The target was the flagellar protein FliT from Spongiibacteraceae.

Target sequence: MSIEILRNAEVLGARERELRDILLMSENIQHLAENNDWAEAVAEQYRRRALMDTFFAKDCAPSESQQVAEVIEAVLNIDQQVTNVLYQQRSSMLTDANQSRQNVRNVDAYLSHSVS

Starting nanobody sequence: QLQLVESGGGLVQAGGSLRLSCTASGFTNSMGWFRQGPGKEREFVASINVSSGITYYADSVKGRFTISRDNAKNTLYLQMNSLKSEDTAVYYCATTSRFVFEYDKAESYLYWGKGTRVTVSS

A model of the two together, with the target as the first chain:
């Protein structure tokens, strides 16, 4: 049960679709961060958390447990990469006074919501 | 501000084909086509999630229209084949940087083009 099978499947049940949506939203958060759009990345993180809360409010069936674990591992890896981008951009931002002040505020907002 | 530039509209006879294009000036996650016919409300035509490549179609256009994109040029295409008089409408390109759950709802999309007119004559 690979992430690529989930991403590319033409037919998915409701649970699998929710799980793919979590993965795709996580990838979009990474894209937004890489484009220096931290305000939208924070907004997208809130939307992803709502979907995760809905998904995990229902019991995980044994048959889905490996797929869920693989998606969660992928999401954690994506979040680590976003954190790395954040520190790289934060370092660059501190040499550009005007841009750095706005981006630091957005980054602090993201950090306060991404740690769980 | 993200900008959208549409082209490809025109007059075509029933049974003919047209290809619409829409170029976005910035990052997009979902892109789609909506249309508004004379005296009708705006309706969903087709959409694509940029990163996954997943596409969606309104039932009225399935099998006749194909949505695609060129990621390098950030350009969305709508290939329209077997055109019918019912397809006469102003076609709008729409985009958002957010992940879209309700791909067939206009409110899911933040940015809109000015539209391109397609007229299908008998």
């Amino acid at each position: 049960m690979s992430i690529e099978i989930l991403r590319n499947a033409e037919v998915l049940g409701a649970r699998e679709r929710e799980l793919r949506d979590i993965l795709l939203m996580s990838e979009n958060i990474q894209h937004l961060a890489e484009n220096n759009d931290w305000a939208e990345a924070v907004a997208e993180q809130y939307r992803r958390r709502a979907l995760m809360d809905t998904f995990f409010a229902k019991d995980c069936a044994p048959s889905e447990s490996q797929q869920v674990a693989e998606v969660i591992e992928a999401v954690l890896n994506i979040d680590q990469q976003v954190t790395n981008v954040l520190y790289q951009q934060r370092s660059s931002m501190l040499t550009d006074a005007n841009q750095s002040r706005q981006n630091v505020r957005n980054v602090d907002a993201y950090l306060s919501h991404s740690v769980s | 501000q993200l900008q959208l530039v549409e082209s490809g509209g025109g007059l075509v006879q029933a049974g003919g084909s047209l290809r619409l294009s829409c170029t976005a000036s910035g990052f997009t996650n979902s892109m789609g086509w909506f249309r508004q016919g004379p005296g009708k409300e705006r309706e969903f035509v087709a959409s694509i999630n940029v990163s996954s490549g997943i596409t969606y179609y309104a039932d009225s256009v399935k099998g006749r229209f194909t949505i695609s994109r060129d990621n390098a040029k950030n350009t969305l295409y709508l290939q329209m084949n077997s055109l019918k008089s019912e397809d006469t409408a102003v076609y709008y390109c729409a985009t958002t940087s957010r992940f879209v759950f309700e791909y067939d709802k206009a409110e899911s999309y933040l940015y809109w083009g000015k539209g391109t007119r397609v007229t299908v004559s008998s």

All complexes were modelled, and the binding outcomes drawn from them were predictions rather than measurements.

The first variant combined R98Y and Y103E in the binder (numbered sequentially along the chain), and its predicted affinity was far lower than that of the start. Binder Arg98 had formed a salt bridge with target Glu40, while Tyr103 had made no lasting contact. With both replaced, the nanobody could not be placed reliably on FliT, so there were no new contacts to interpret and neither edit could be singled out. The start remained the running best.

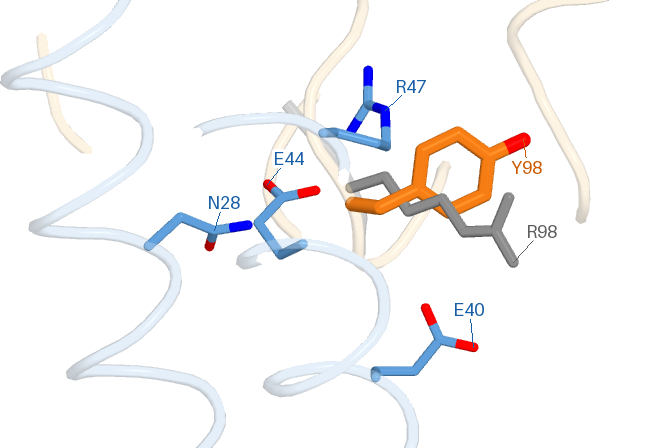
R98Y laid onto the earlier design's pose, with the old side chain in gray, the new one in orange and target Asn28, Glu40, Glu44 and Arg47 in blue. Throughout, dashed lines are the polar contacts of just the one model drawn; a bond that most other predictions lack is treated as absent in the text.

S97K, made alone, was expected to enhance affinity. Binder Ser97 had made a backbone hydrogen bond to target Asn28. Lys97 kept it and added a salt bridge to Asp37, in a target loop, a pairing that a short, neutral serine could not offer and the likely source of the gain. Elsewhere, binder Asn29 gained a hydrogen bond to target Asn28, and binder Phe101 stopped resting against target Arg47. S97K was carried forward.

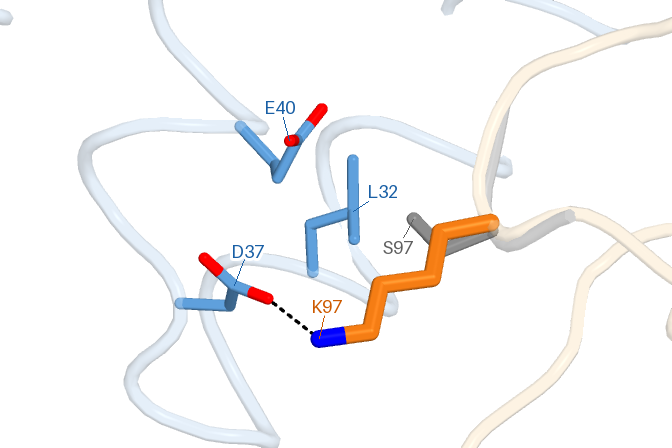
S97K with target Leu32, Asp37 and Glu40.

With S51R and F99R, predicted affinity fell far below that of the running best. Binder Ser51 had only grazed target Glu27 and His31, but Phe99 had lain against the helical residues Asp21, Leu24 and Met25, with backbone hydrogen bonds to Glu44 and Arg47. No dependable binding mode emerged for the variant. A charge beside the nonpolar leucine and methionine was a plausible cause, although S51R could also have contributed. Neither edit was kept.

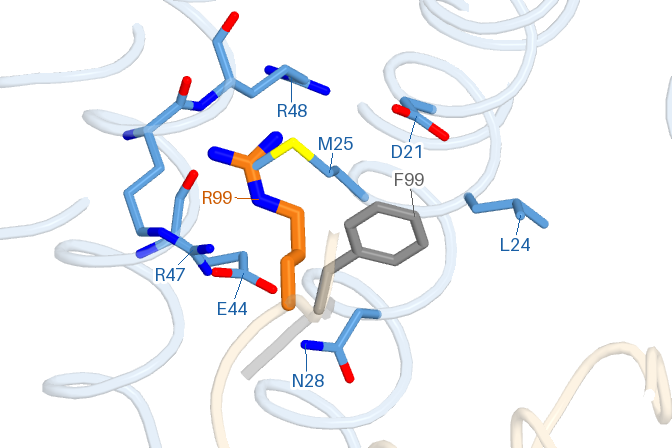
F99R superimposed on the earlier design's pose, with target Asp21, Leu24, Met25, Asn28, Glu44, Arg47 and Arg48.

Y103E on its own left predicted affinity about the same. Binder Tyr103 had brushed target Arg17, and Glu103 formed a salt bridge with it, while binder Phe27 lost its contact with target Asn35. The new pair may have earned little because charged groups give up favorable interactions with water when they meet. The edit was not retained, but its neutrality here cast suspicion on R98Y in the first variant.

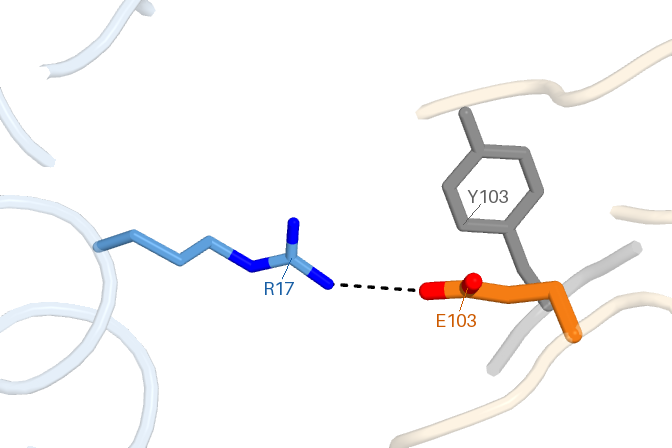
Y103E with target Arg17.

Pairing F27T with F99R was expected to reduce affinity greatly. Binder Phe27 had covered target His31, Leu32 and Asn35, so this variant removed aromatic rings from two patches along the target helix at once. Its placement on FliT was uncertain. Loss of nonpolar contact was a reasonable explanation, but the cost of F27T could not be separated from that of F99R. The running best was unchanged.

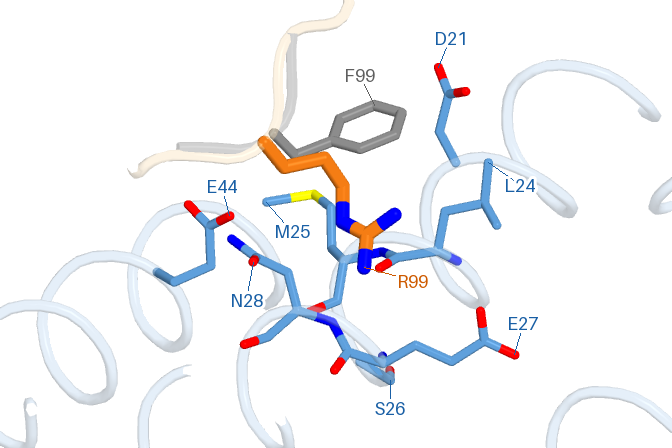
F99R laid onto the earlier design's pose, with target Asp21, Leu24, Met25, Ser26, Glu27, Asn28 and Glu44.

The variant carrying K97S and F101Q had a much lower predicted affinity. Returning binder position 97 to serine removed the charge that had paired with target Asp37. At 101, a polar amide replaced a ring that had rested on target Asp21, Met25 and Leu51. Either loss could have mattered, and the modelled complex was too uncertain to show what the new residues did. Both edits were dropped.

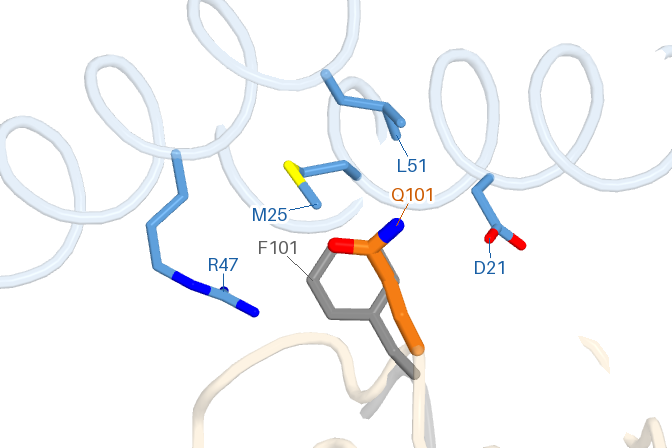
F101Q with target Asp21, Met25, Arg47 and Leu51.

S51N together with F99Y gave a higher predicted affinity. Binder Asn51 lay against target His31 and hydrogen-bonded to it, where serine had hardly reached. Binder Tyr99 preserved the phenylalanine's packing and backbone hydrogen bonds and added a hydrogen bond to target Asp21, consistent with keeping the ring and gaining a hydroxyl. Each edit thus supplied a polar contact, and the credit could not be divided between them. Both joined S97K in the running best.

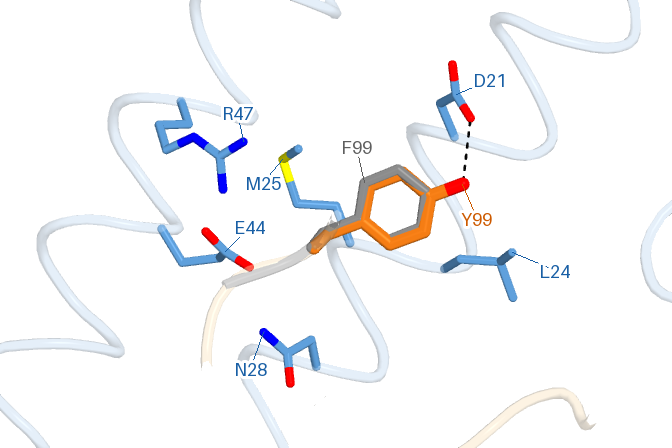
F99Y with target Asp21, Leu24, Met25, Asn28, Glu44 and Arg47.

The single edit Y99N was expected to reduce affinity sharply. Binder Asn99 still made the backbone hydrogen bonds to target Glu44 and Arg47 and still touched Met25. It lost the packing against Asp21 and Leu24, along with the hydrogen bond to Asp21. This suggested that the backbone contacts were not enough, and that the site needed a side chain large enough to cover the helix surface. Tyr99 stayed.

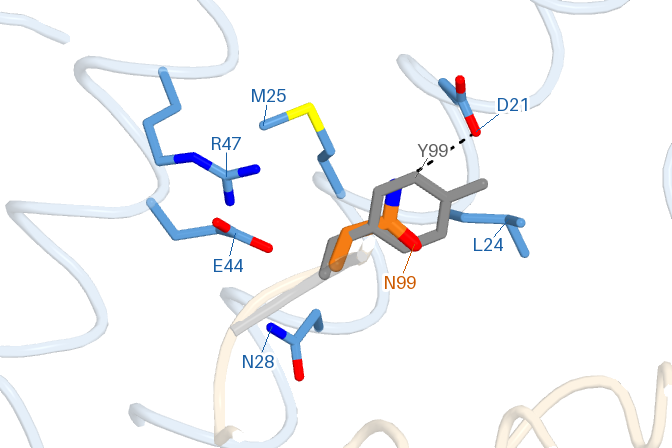
Y99N with target Asp21, Leu24, Met25, Asn28, Glu44 and Arg47.

For N51P with F101D, predicted affinity was lower. Binder Pro51 remained against target His31 but no longer hydrogen-bonded to it. Binder Asp101 gave up the ring's contacts with target Asp21, Met25 and Leu51 and put a negative charge close to that of Asp21. Repulsion and lost packing offered a likely explanation, though the proline's share was unknown. The pair was set aside.

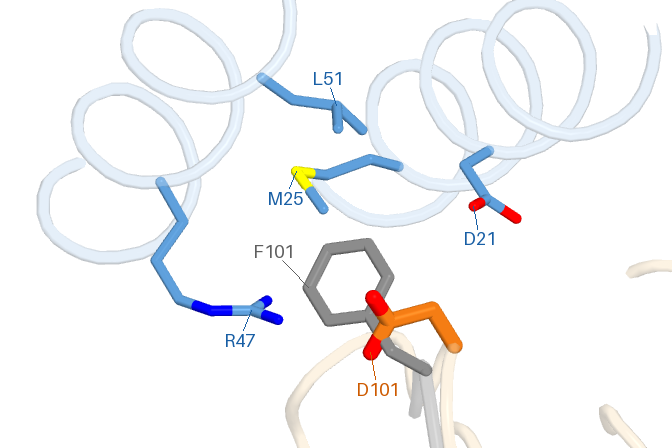
F101D with target Asp21, Met25, Arg47 and Leu51.

N29F and K97S in combination were expected to reduce affinity by a wide margin. Binder Phe29 spread over target Asn28, His31 and Leu32, but lacked the hydrogen bond that Asn29 had made to Asn28. Binder Ser97 kept its backbone hydrogen bond and lost the salt bridge to target Asp37. Broader packing apparently did not compensate for the missing polar interactions, whichever mattered more. The running best kept Asn29 and Lys97.

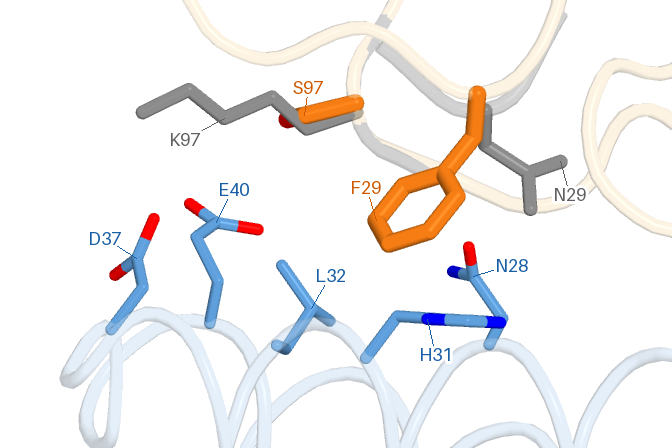
K97S and N29F with target Asn28, His31, Leu32, Asp37 and Glu40.

Y99R alone made predicted affinity far lower. The binder's tyrosine had both covered target Leu24 and Met25 and hydrogen-bonded to Asp21, whereas the arginine variant had no trustworthy position on the target. This isolated a residue previously seen only in paired edits. Despite the nearby target acids Asp21 and Glu44, the site seemed to favor an uncharged packing surface over a flexible cation. The edit was discarded.

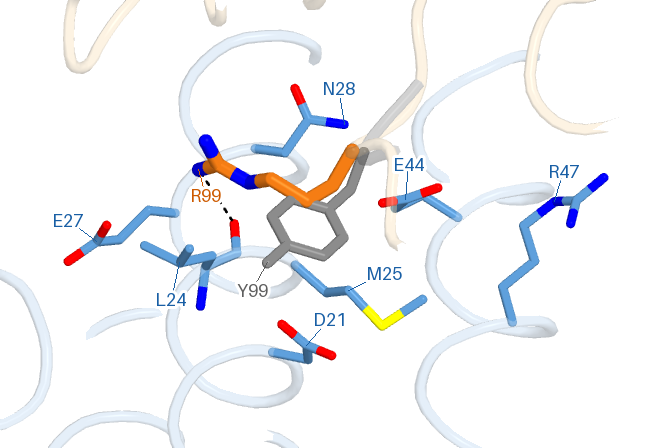
Y99R with target Asp21, Leu24, Met25, Glu27, Asn28, Glu44 and Arg47.

At the same position, Y99M was expected to reduce affinity, though less severely than asparagine or arginine. Binder Met99 maintained contact with target Asp21, Leu24 and Met25 and kept the backbone hydrogen bonds, but lost the hydrogen bond to Asp21. A sizeable nonpolar side chain therefore seemed to do part of the tyrosine's job, with the flat ring or its hydroxyl supplying the rest. Tyr99 was again retained.

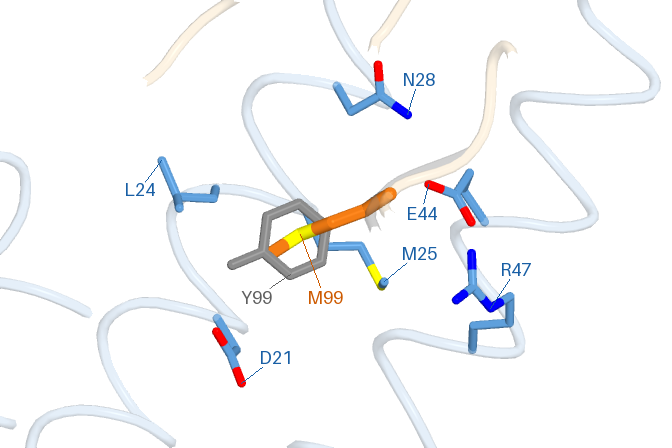
Y99M with target Asp21, Leu24, Met25, Asn28, Glu44 and Arg47.

After N51G and R98S, predicted affinity was essentially unchanged. Binder Gly51 made no persistent contact, giving up the hydrogen bond and packing with target His31. Binder Ser98 only skimmed target Asn28, Glu44 and Arg47, where Arg98 had bridged to Glu40 and leaned on Arg47. Unless the edits offset each other, these interactions contributed little, which hinted that F99Y had been the more useful half of its pairing with S51N. The running best stayed as it was.

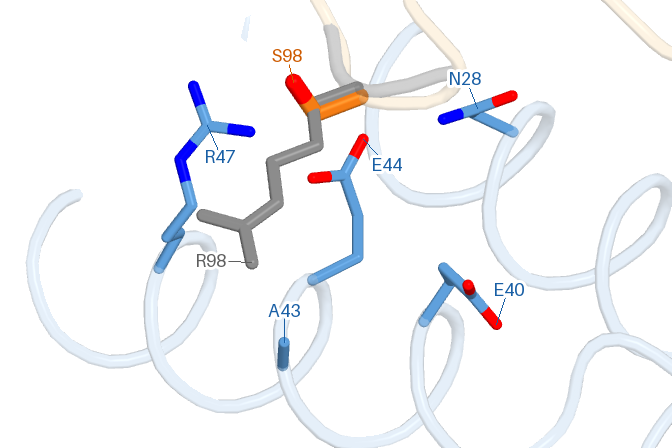
R98S with target Asn28, Glu40, Ala43, Glu44 and Arg47.

N51T was expected to have little effect on affinity. Binder Thr51 sat against target Glu27 and His31 without the asparagine's hydrogen bond to His31. Like the glycine result, this suggested that the bond was dispensable and that position 51 accepted quite different side chains. The edit was not carried forward.

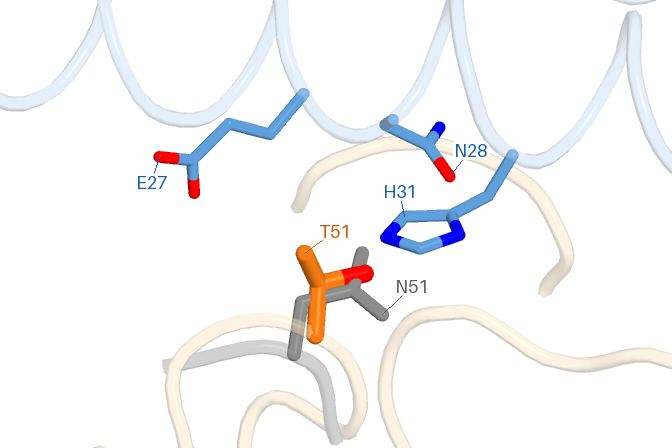
N51T with target Glu27, Asn28 and His31.

A variant with S52N and R98G roughly matched the running best in predicted affinity. Binder Asn52 kept the serine's contact with target Leu24 and added a hydrogen bond to the backbone of target Arg7, while binder Asn51 shifted its packing from His31 to Leu24. Binder Gly98 lost the salt bridge to target Glu40 and made only glancing contacts. Arg98 had now been replaced twice by a small residue without a net penalty, so any harm from R98Y more plausibly came from the bulky ring than from the lost charge. Neither edit was adopted.

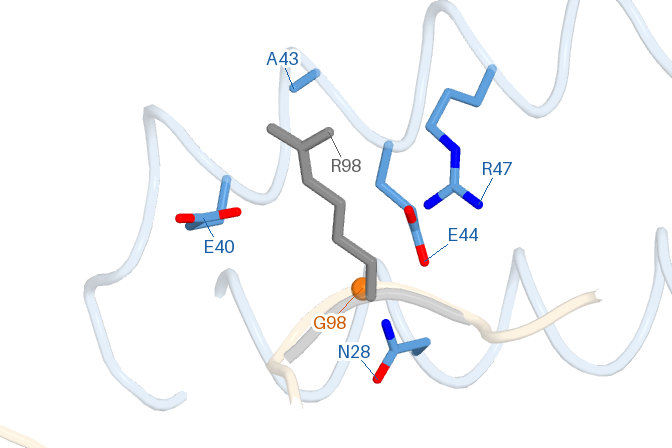
R98G with target Asn28, Glu40, Ala43, Glu44 and Arg47.

Introducing N51Y and F101R was expected to enhance affinity. Binder Tyr51 rested on target His31 without a hydrogen bond. Binder Arg101 preserved the phenylalanine's contacts with target Asp21, Met25 and Leu51 and added a salt bridge to Asp21, although binder Tyr99 lost its backbone hydrogen bond to target Arg47. Arginine can pack with its hydrocarbon stem while its tip pairs with an acid, which may have suited this site. That reading fitted the poorer variants containing Asp101 or Gln101, but F101R was not tested apart from N51Y. Both edits entered the running best.

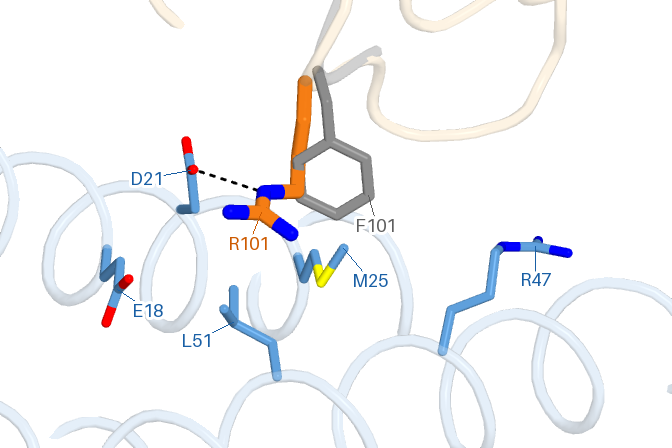
F101R with target Glu18, Asp21, Met25, Arg47 and Leu51.

On that background, K97S with Y99R gave a far lower predicted affinity. The edits removed the binder lysine that had paired with target Asp37 and the tyrosine that had engaged Asp21, Leu24 and Met25. No convincing arrangement of the complex remained. The result agreed with the earlier single edits at both positions, and the variant was not kept.

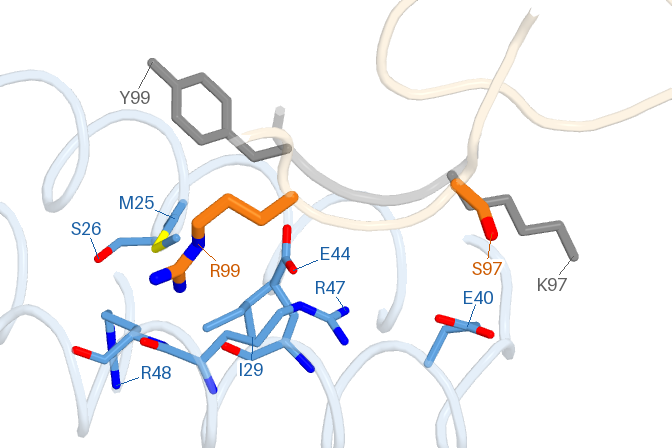
Y99R and K97S superimposed on the earlier design's pose, with target Met25, Ser26, Ile29, Glu40, Glu44, Arg47 and Arg48.

N29T and I54E together were expected to reduce affinity greatly. Binder Thr29 still touched target Asn28 but lost the hydrogen bond to it. Binder Glu54 formed a salt bridge with target Arg20 in place of the isoleucine's packing against that residue. The missing hydrogen bond, the loss of nonpolar contact or both may have outweighed the new charge pair. Asn29 and Ile54 were retained.

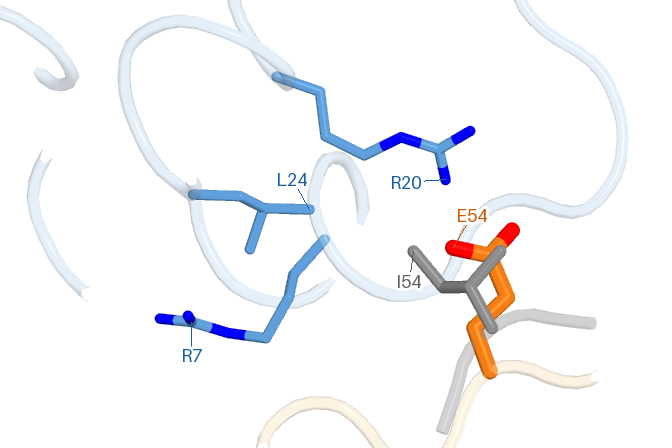
I54E with target Arg7, Arg20 and Leu24.

The best design overall was the variant that introduced N51Y and F101R. Relative to the start it carried S51Y, S97K, F99Y and F101R. Its predicted affinity was far higher, and its interface was modelled with confidence.

Final nanobody sequence: QLQLVESGGGLVQAGGSLRLSCTASGFTNSMGWFRQGPGKEREFVASINVYSGITYYADSVKGRFTISRDNAKNTLYLQMNSLKSEDTAVYYCATTKRYVREYDKAESYLYWGKGTRVTVSS

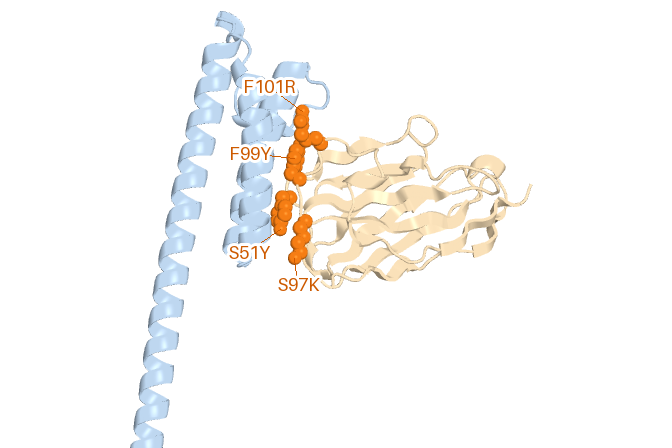
The whole final complex, with the target in pale blue, the binder in pale orange and the side chains that differ from the start as orange spheres.

Taken together, the predictions favored a binder that covered the helical patch around target Leu24 and Met25 and offered partners to the acids Asp21 and Asp37. The clearest preferences, supported by single edits, were for lysine at binder position 97, reaching Asp37, and an aromatic ring at 99, with tyrosine also able to hydrogen-bond to Asp21. Paired edits pointed less firmly to arginine at 101, combining packing with a positive charge, and asparagine at 29, hydrogen-bonding to target Asn28. They also favored keeping the nonpolar Phe27 and Ile54, which lay against target Leu32 and Arg20 respectively. Binder positions 51, 52 and 103 appeared more permissive, and 98 accepted small residues. In the final complex, binder Arg98 lay against the like-charged target Arg47 and no longer bridged to Glu40.

The predictions disfavored a small polar or positively charged residue at binder position 99 and a return to serine at 97. With the caution due to paired edits, they also weighed against aspartate or glutamine at 101, tyrosine at 98 and replacement of Asn29. An added salt bridge was not sufficient in itself: those at 97 and 101, which accompanied higher predicted affinity, met an acidic target residue while preserving the contacts that the position already made.